The target is the Daunorubicin resistance ATP-binding protein DrrA1-3-like C-terminal domain-containing protein, from bacteria.

Target sequence: MIATLIHEPELVILDEPFSGLDPVNAELLKKGIMELKEKGSCVIFSSHNMDNVEKICDQLIMLSNGAAVLNGEVQEIRESFGRTTVFLESSLTKEELEEITGVKNVAKKDQGYLEIQLDDPEVGETIFSKATANGYIPMFSQQPPTLEEIFKMKAGGGYE

Starting binder: MPPLRELLRELLERLLRRPDRRKVVAIIPPDPDDDDSERDREILQILRELARELGANVRFRVRR

Predicted structure:
Amino acid sequence: MIATLIHEPELVILDEPFSGLDPVNAELLKKGIMELKEKGSCVIFSSHNMDNVEKICDQLIMLSNGAAVLNGEVQEIRESFGRTTVFLESSLTKEELEEITGVKNVAKKDQGYLEIQLDDPEVGETIFSKATANGYIPMFSQQPPTLEEIFKMKAGGGYE
Amino acid sequence: MPPLRELLRELLERLLRRPDRRKVVAIIPPDPDDDDSERDREILQILRELARELGANVRFRVRR
């Protein structure tokens, strides 16, 4: 009779696995990591690419000076900052939005939408009401800050 | 530096204690051009040592 195998949980550790990958291979790697997870593996990887971390990770640990400056579930970390980011595509201009009380920053994105940082999540209601005053708009999404924005907060002490 | 190793040990123990709970975890090391760039390499070595101590079935892929 075959000897009983000792079955430990499978743990996969990857060192900067997205570094140097083109977009096609990056997507294949994401699928591979998610397949490992679905088969019951825990996957730990290092990365400085906040978009990949945000898209596929359940938890993160951010290290600075030998200590964890962030440690926890990705969405809980994001939510702890409040839903102070609005992505908007509408007829409102950057200048019109900057005149709204509680708007900290408005950035134009290459795809033609605006990313708006708010003092308080309640300002989002004001933006939504103004943006939809004349009917349909293509996009309004209110979210916590992205991990990229949070990383900038921890590294640089604020917005540019 | 006992604080970093203990942090990573606690992480591994939590993950291994719940083998049916599937997780993807990111470690975001210091900027490579920081005075802590050598610590990136240390993190991976610590994880390897801890995985052996805990008896985990571990697979590694290193890009260097």

Every structure here is computed, and every verdict on binding comes from those predicted interfaces rather than from measurement.

## Mutant 1: Arg61Val

Against the starting design, the Arg61Val variant wins on predicted affinity. Position 61 sits in the binder's second strand. With either residue, it makes backbone hydrogen bonds to target Ile13 and Asp15 and rests against Leu14. Those contacts don't explain the gain, though valine's preference for strands may steady the pairing. This becomes the current lead.

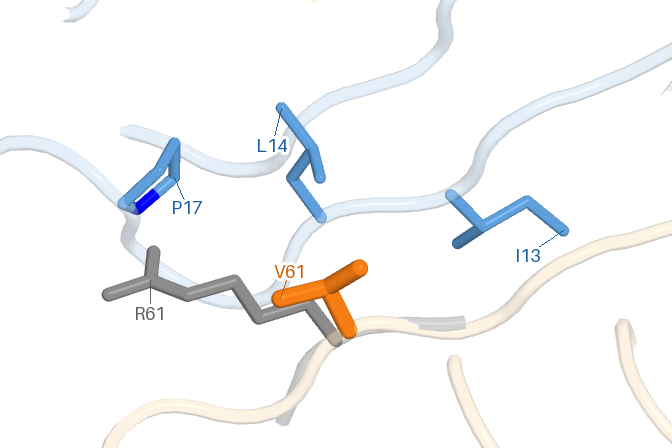
Arg61Val beside target Ile13, Leu14 and Pro17, with the old side chain gray, the new one orange and target residues blue. The close-ups each come from a single predicted structure, whose polar contacts are dashed; the description keeps to bonds found in a majority of the models.

## Mutant 2: Leu16Phe

There is reason to expect that Leu16Phe makes binding weaker. In the binder's first helix, the leucine touches target Glu10, while the ring meets Leu11 instead. Binder Asn57 also loses hydrogen bonds to target Glu8 and Glu10, so the added bulk may disturb that edge. We keep leucine.

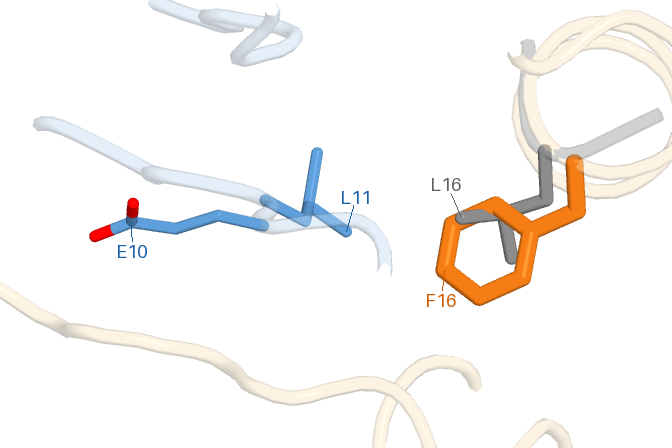
Leu16Phe with target Glu10 and Leu11.

## Mutant 3: Ile27Val

Under Ile27Val, modeled binding is impaired. Now we are in the binder's first strand. The shorter side chain trades target Ile44 for Leu63, and the backbone keeps its bond to target Phe45 but loses Ser47. That suggests a looser strand pairing in this setting, and the current lead stands.

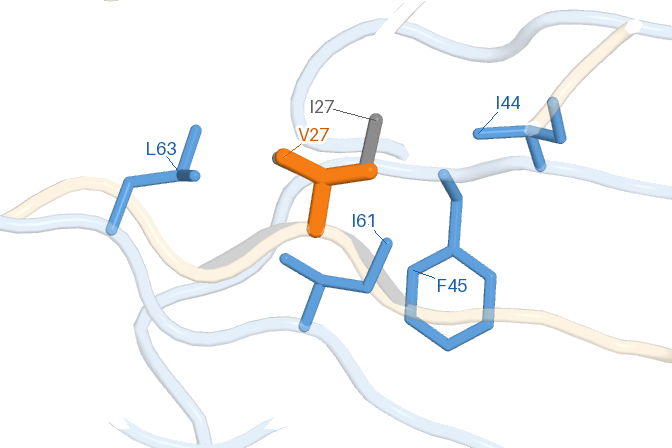
Ile27Val among target Ile44, Phe45, Ile61 and Leu63.

## Mutant 4: Leu11Phe, Ile27Val, Pro30Leu

Once Leu11Phe, Ile27Val and Pro30Leu are introduced, the predicted interaction strengthens. In the first helix, Phe11 keeps the leucine's contact with target Ile61. Val27 moves from target Ile44 to Ile61, this time retaining both backbone partners.

Look at position 30, just past the first strand. Proline touches only target Leu63. Leucine adds Met62, Ser64, Phe151 and Lys154 and, having the amide hydrogen that proline lacks, bonds to the Leu63 backbone. It is a plausible source of the gain, but it isn't tested alone. All three mutations carry forward.

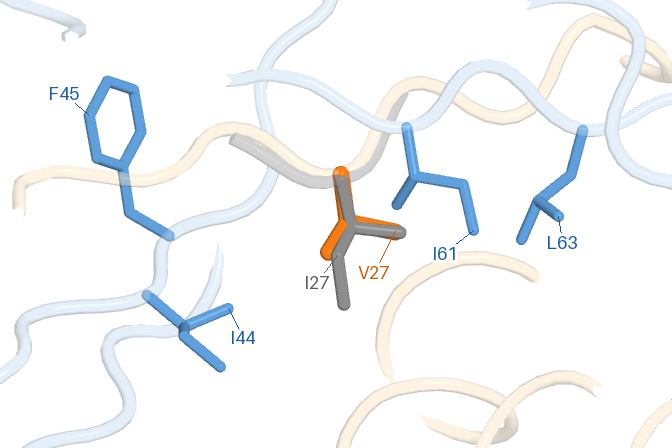
Ile27Val in this mutant, with target Ile44, Phe45, Ile61 and Leu63.

## Mutant 5: Val24Ile

On this prediction, Val24Ile would make binding about the same. This first-strand valine nestles among target Ile33, Lys37, Phe45, Ile56 and Cys57. Isoleucine keeps them all and reaches Met34, so the largely hydrophobic pocket seems to accept an extra carbon without rewarding it. Valine stays.

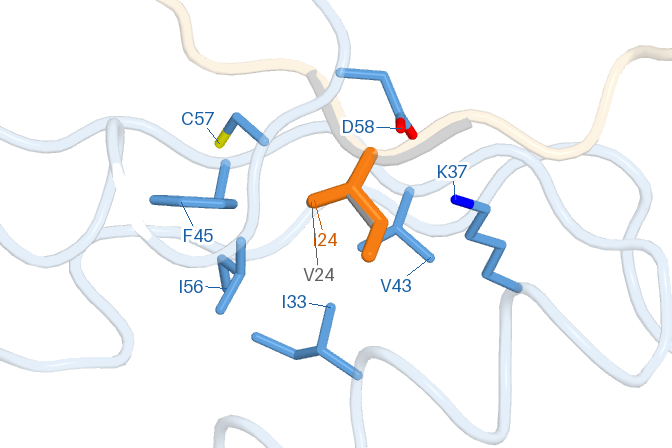
Val24Ile among target Ile33, Lys37, Val43, Phe45, Ile56, Cys57 and Asp58.

## Mutant 6: Asp40Ala

The modeled complex suggests that Asp40Ala, versus the current lead, loosens binding. This aspartate, in the binder's second helix, lies near the negative charge of target Glu16, so you might expect removing it to help. But alanine only grazes target Ser46 and Leu63, while binder Leu7 and Val27 lose contact with target Ala67 and Ile61, respectively. The cause is unclear, and we keep aspartate.

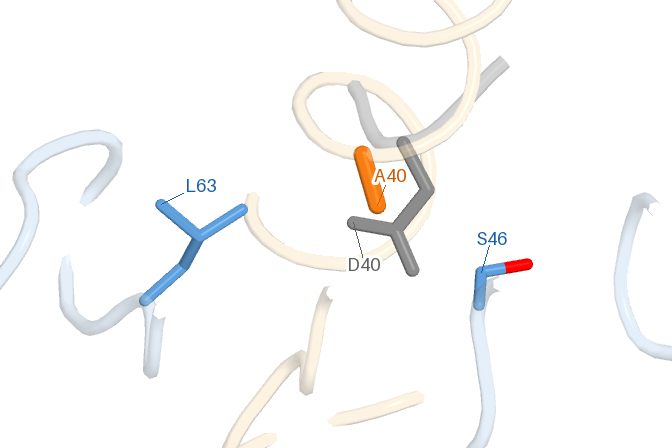
Asp40Ala near target Ser46 and Leu63, with the old binder laid onto the new pose.

## Mutant 7: Val24Ile, Arg63Ser

Against the current lead, the variant with Val24Ile and Arg63Ser roughly ties on predicted affinity. Ile24 again reaches target Met34. In the binder's tail, Arg63 brushes target Asp15, Glu16 and Ser19, whereas serine hydrogen-bonds to the backbone of Asp15 and Glu16. Since Val24Ile alone also ties, those bonds appear to add little. Neither mutation is kept.

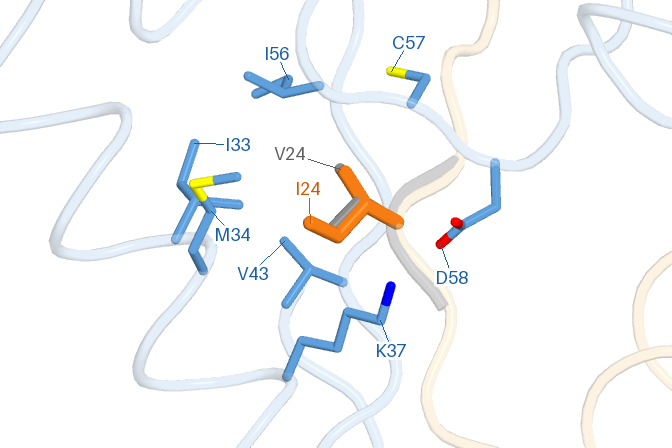
Val24Ile with target Ile33, Met34, Lys37, Val43, Ile56, Cys57 and Asp58.

## Mutant 8: Lys23Asp, Ala26Pro, Val27Ile

Together, Lys23Asp, Ala26Pro and Val27Ile are expected to make binding weaker. All three lie in the first strand. Asp23 hydrogen-bonds to target Gln59 but brings a negative charge close to Asp58. Pro26, unable to donate a backbone hydrogen bond, loses alanine's pairing with target Gln59. Ile27 adds contact with target Ile44 and Leu63. Repulsion and broken pairing are both reasonable suspects, though we can't separate them. The current lead stands.

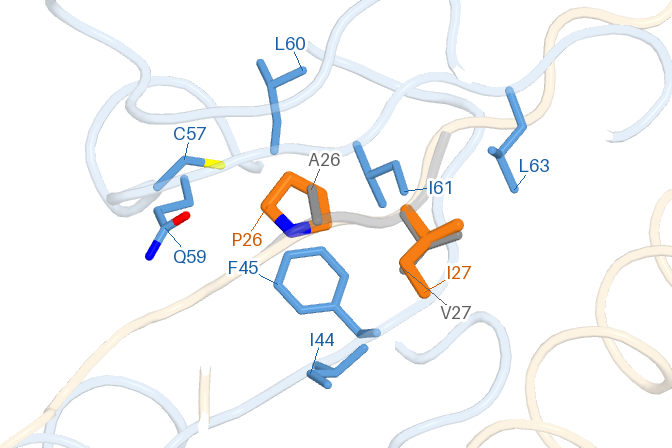
Ala26Pro and Val27Ile with target Ile44, Phe45, Cys57, Gln59, Leu60, Ile61 and Leu63.

## Mutant 9: Asn57Asp

Under Asn57Asp, computed binding is essentially preserved. This loop residue leads into the second strand. Aspartate gives up side-chain contact with target Glu10 but still touches Pro9 and keeps the backbone bonds to Glu10 and Leu11. The main chain probably does most of the work here. Asparagine stays.

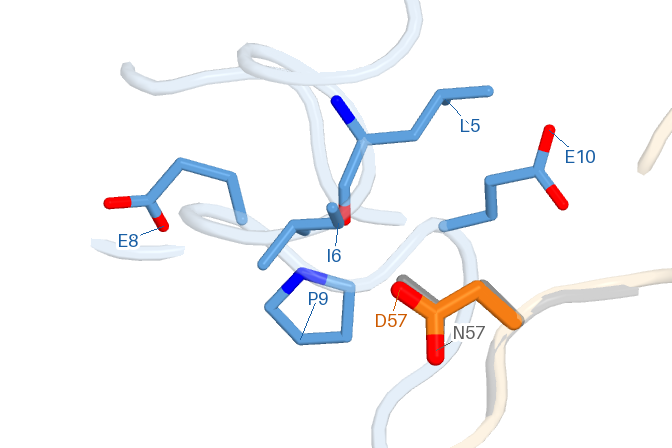
Asn57Asp near target Leu5, Ile6, Glu8, Pro9 and Glu10.

## Mutant 10: Leu47Thr

Once Leu47Thr is introduced, the modeled interaction weakens. From the second helix, both residues make only glancing contact with target Ile13 and Ile44, so the contacts say little. Threonine is more polar and less suited to a helix, which could matter beside this greasy surface. We keep leucine.

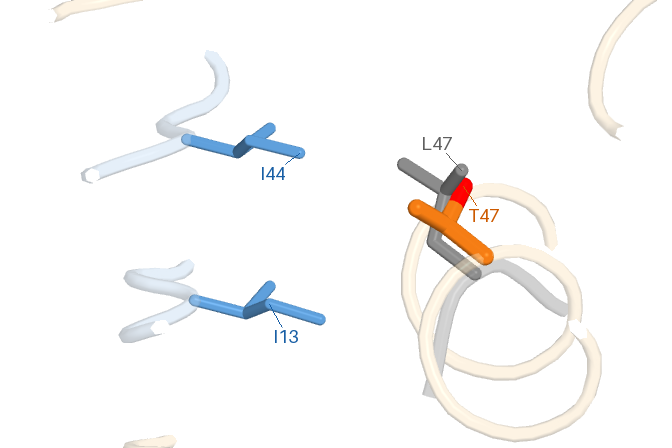
Leu47Thr facing target Ile13 and Ile44.

## Mutant 11: Leu8Val, Arg22His, Arg63Ser

On this prediction, Leu8Val, Arg22His and Arg63Ser would make binding far weaker. In the first helix, Val8 loses the leucine's light touch on target Leu63. In the loop before the first strand, His22 keeps target Lys37 and Gly40 but loses Glu38. Ser63 again bonds to the backbone of target Asp15 and Glu16, and binder Arg41 loses its salt bridge to Asp15. Arg63Ser looked harmless earlier, so suspicion falls on the other two mutations or on the combination. None is kept.

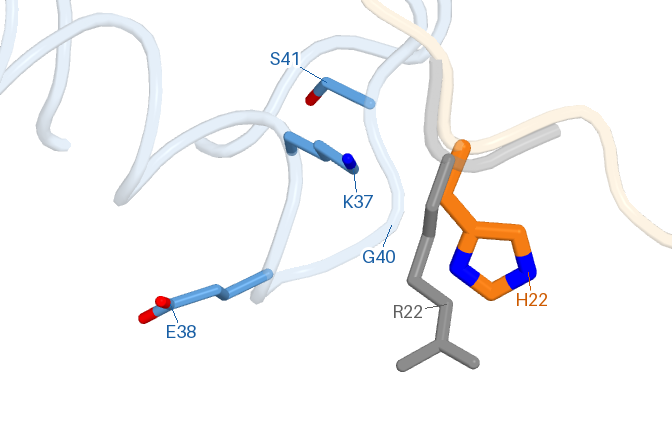
Arg22His with target Lys37, Glu38, Gly40 and Ser41.

## Mutant 12: Leu7Phe, Ile28Thr

The modeled complex suggests that Leu7Phe with Ile28Thr tightens binding over the current lead. In the first helix, Phe7 keeps target Ala68 and exchanges Ala67 for Ile61 and Asn71. In the first strand, Thr28 gives up target Val53, Leu60 and Met62, keeps Met50 and Phe151, touches His48, and hydrogen-bonds to the Ser47 backbone. The broader ring, the satisfied hydroxyl or both may be responsible. The pair joins the current lead.

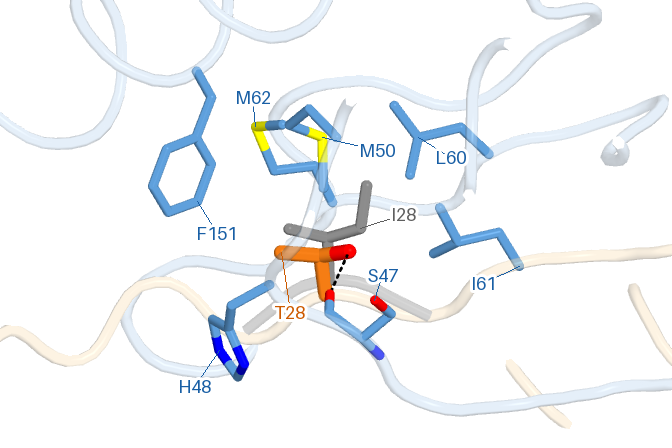
Ile28Thr among target Ser47, His48, Met50, Leu60, Ile61, Met62 and Phe151.

## Mutant 13: Val24Leu, Phe60Tyr

Against the current lead, the variant with Val24Leu and Phe60Tyr loses heavily on predicted affinity. Leu24 gains target Ile56 but loses Phe45 and Cys57, both of which valine and isoleucine reach. In the second strand, Tyr60 meets target Ile13 just as phenylalanine does. The pocket may prefer beta-branched side chains, or the tyrosine hydroxyl may sit badly in nonpolar surroundings. We can't tell which, and keep neither.

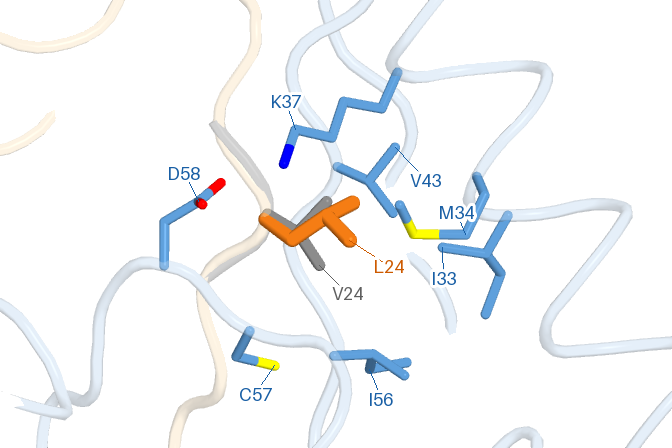
Val24Leu among target Ile33, Met34, Lys37, Val43, Ile56, Cys57 and Asp58.

## Mutant 14: Pro29Val

There is reason to expect that Pro29Val makes binding stronger. At the end of the first strand, proline's backbone bonds to target His48. Valine gives that up and leans on target Leu63, while binder Asp40 picks up a hydrogen bond to His48 and binder Arg41 settles against target Asp15. A strand-friendly hydrophobic residue probably suits this spot better. This becomes the current lead.

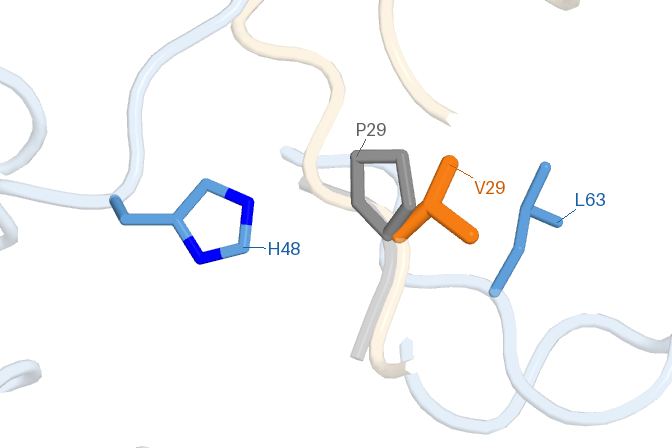
Pro29Val with target His48 and Leu63.

## Mutant 15: Val62Ile

Under Val62Ile, predicted binding is more or less preserved. Just past the second strand, either side chain only skims target Asp15, so the extra carbon seems to have nothing to grip. Valine stays.

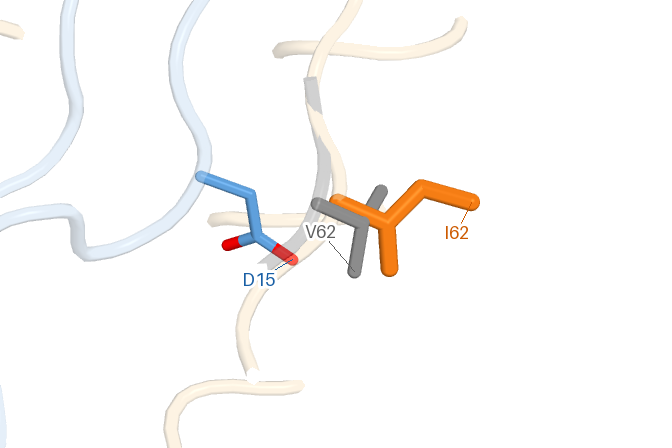
Val62Ile beside target Asp15.

## Mutant 16: Arg59Thr

Once Arg59Thr is introduced, the computed interaction persists essentially unaltered. In the second strand, threonine keeps the backbone bonds to target Leu11 and Ile13, still touches Pro9, and adds Leu5. The positive charge appears dispensable, but replacing it brings no clear benefit, so arginine stays.

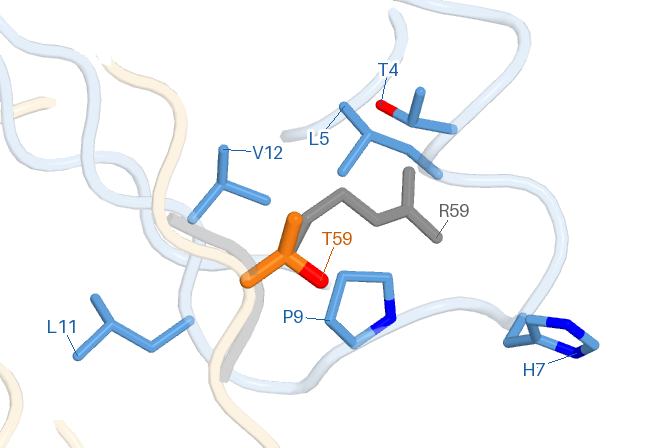
Arg59Thr near target Thr4, Leu5, His7, Pro9, Leu11 and Val12.

## What the predictions favor

Our best design is mutant 14, carrying Leu7Phe, Leu11Phe, Ile27Val, Ile28Thr, Pro29Val, Pro30Leu and Arg61Val. It is predicted to bind far better than the start, with a confidently modeled interface.

Final binder: MPPLREFLREFLERLLRRPDRRKVVAVTVLDPDDDDSERDREILQILRELARELGANVRFVVRR

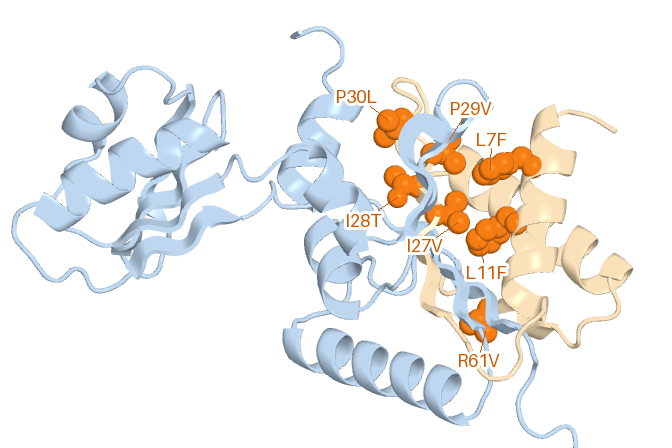
The whole final complex, with the target pale blue, the binder pale orange and side chains that differ from the start as orange spheres.

So what does this target want? The predictions favor strand pairing above all. Binder residues 23 to 30 run between target Val43 to Ser47 on one side and Asp58 to Leu63 on the other, while binder residues 57 to 61 pair with target Glu10 to Asp15.

Along those binder strands, the models favor valine or isoleucine at 24, and valine over proline at 29 and over arginine at 61. Leucine at 30, reaching target Phe151, a hydrogen-bonding threonine at 28, and phenylalanines at 7 and 11 over target Ile61 all belong to the best design, though each arrives with other mutations. Valine at 27 is predicted to hurt alone and is kept only in company. In the helices, the models prefer to retain Leu16, Asp40 and Leu47, while positions 57, 59, 62 and 63 tolerate the swaps tried.

With less certainty, since these come from combined mutants, the predictions argue against proline at 26, a negative charge at 23, leucine at 24 with tyrosine at 60, and shortening Leu8 and Arg22 together.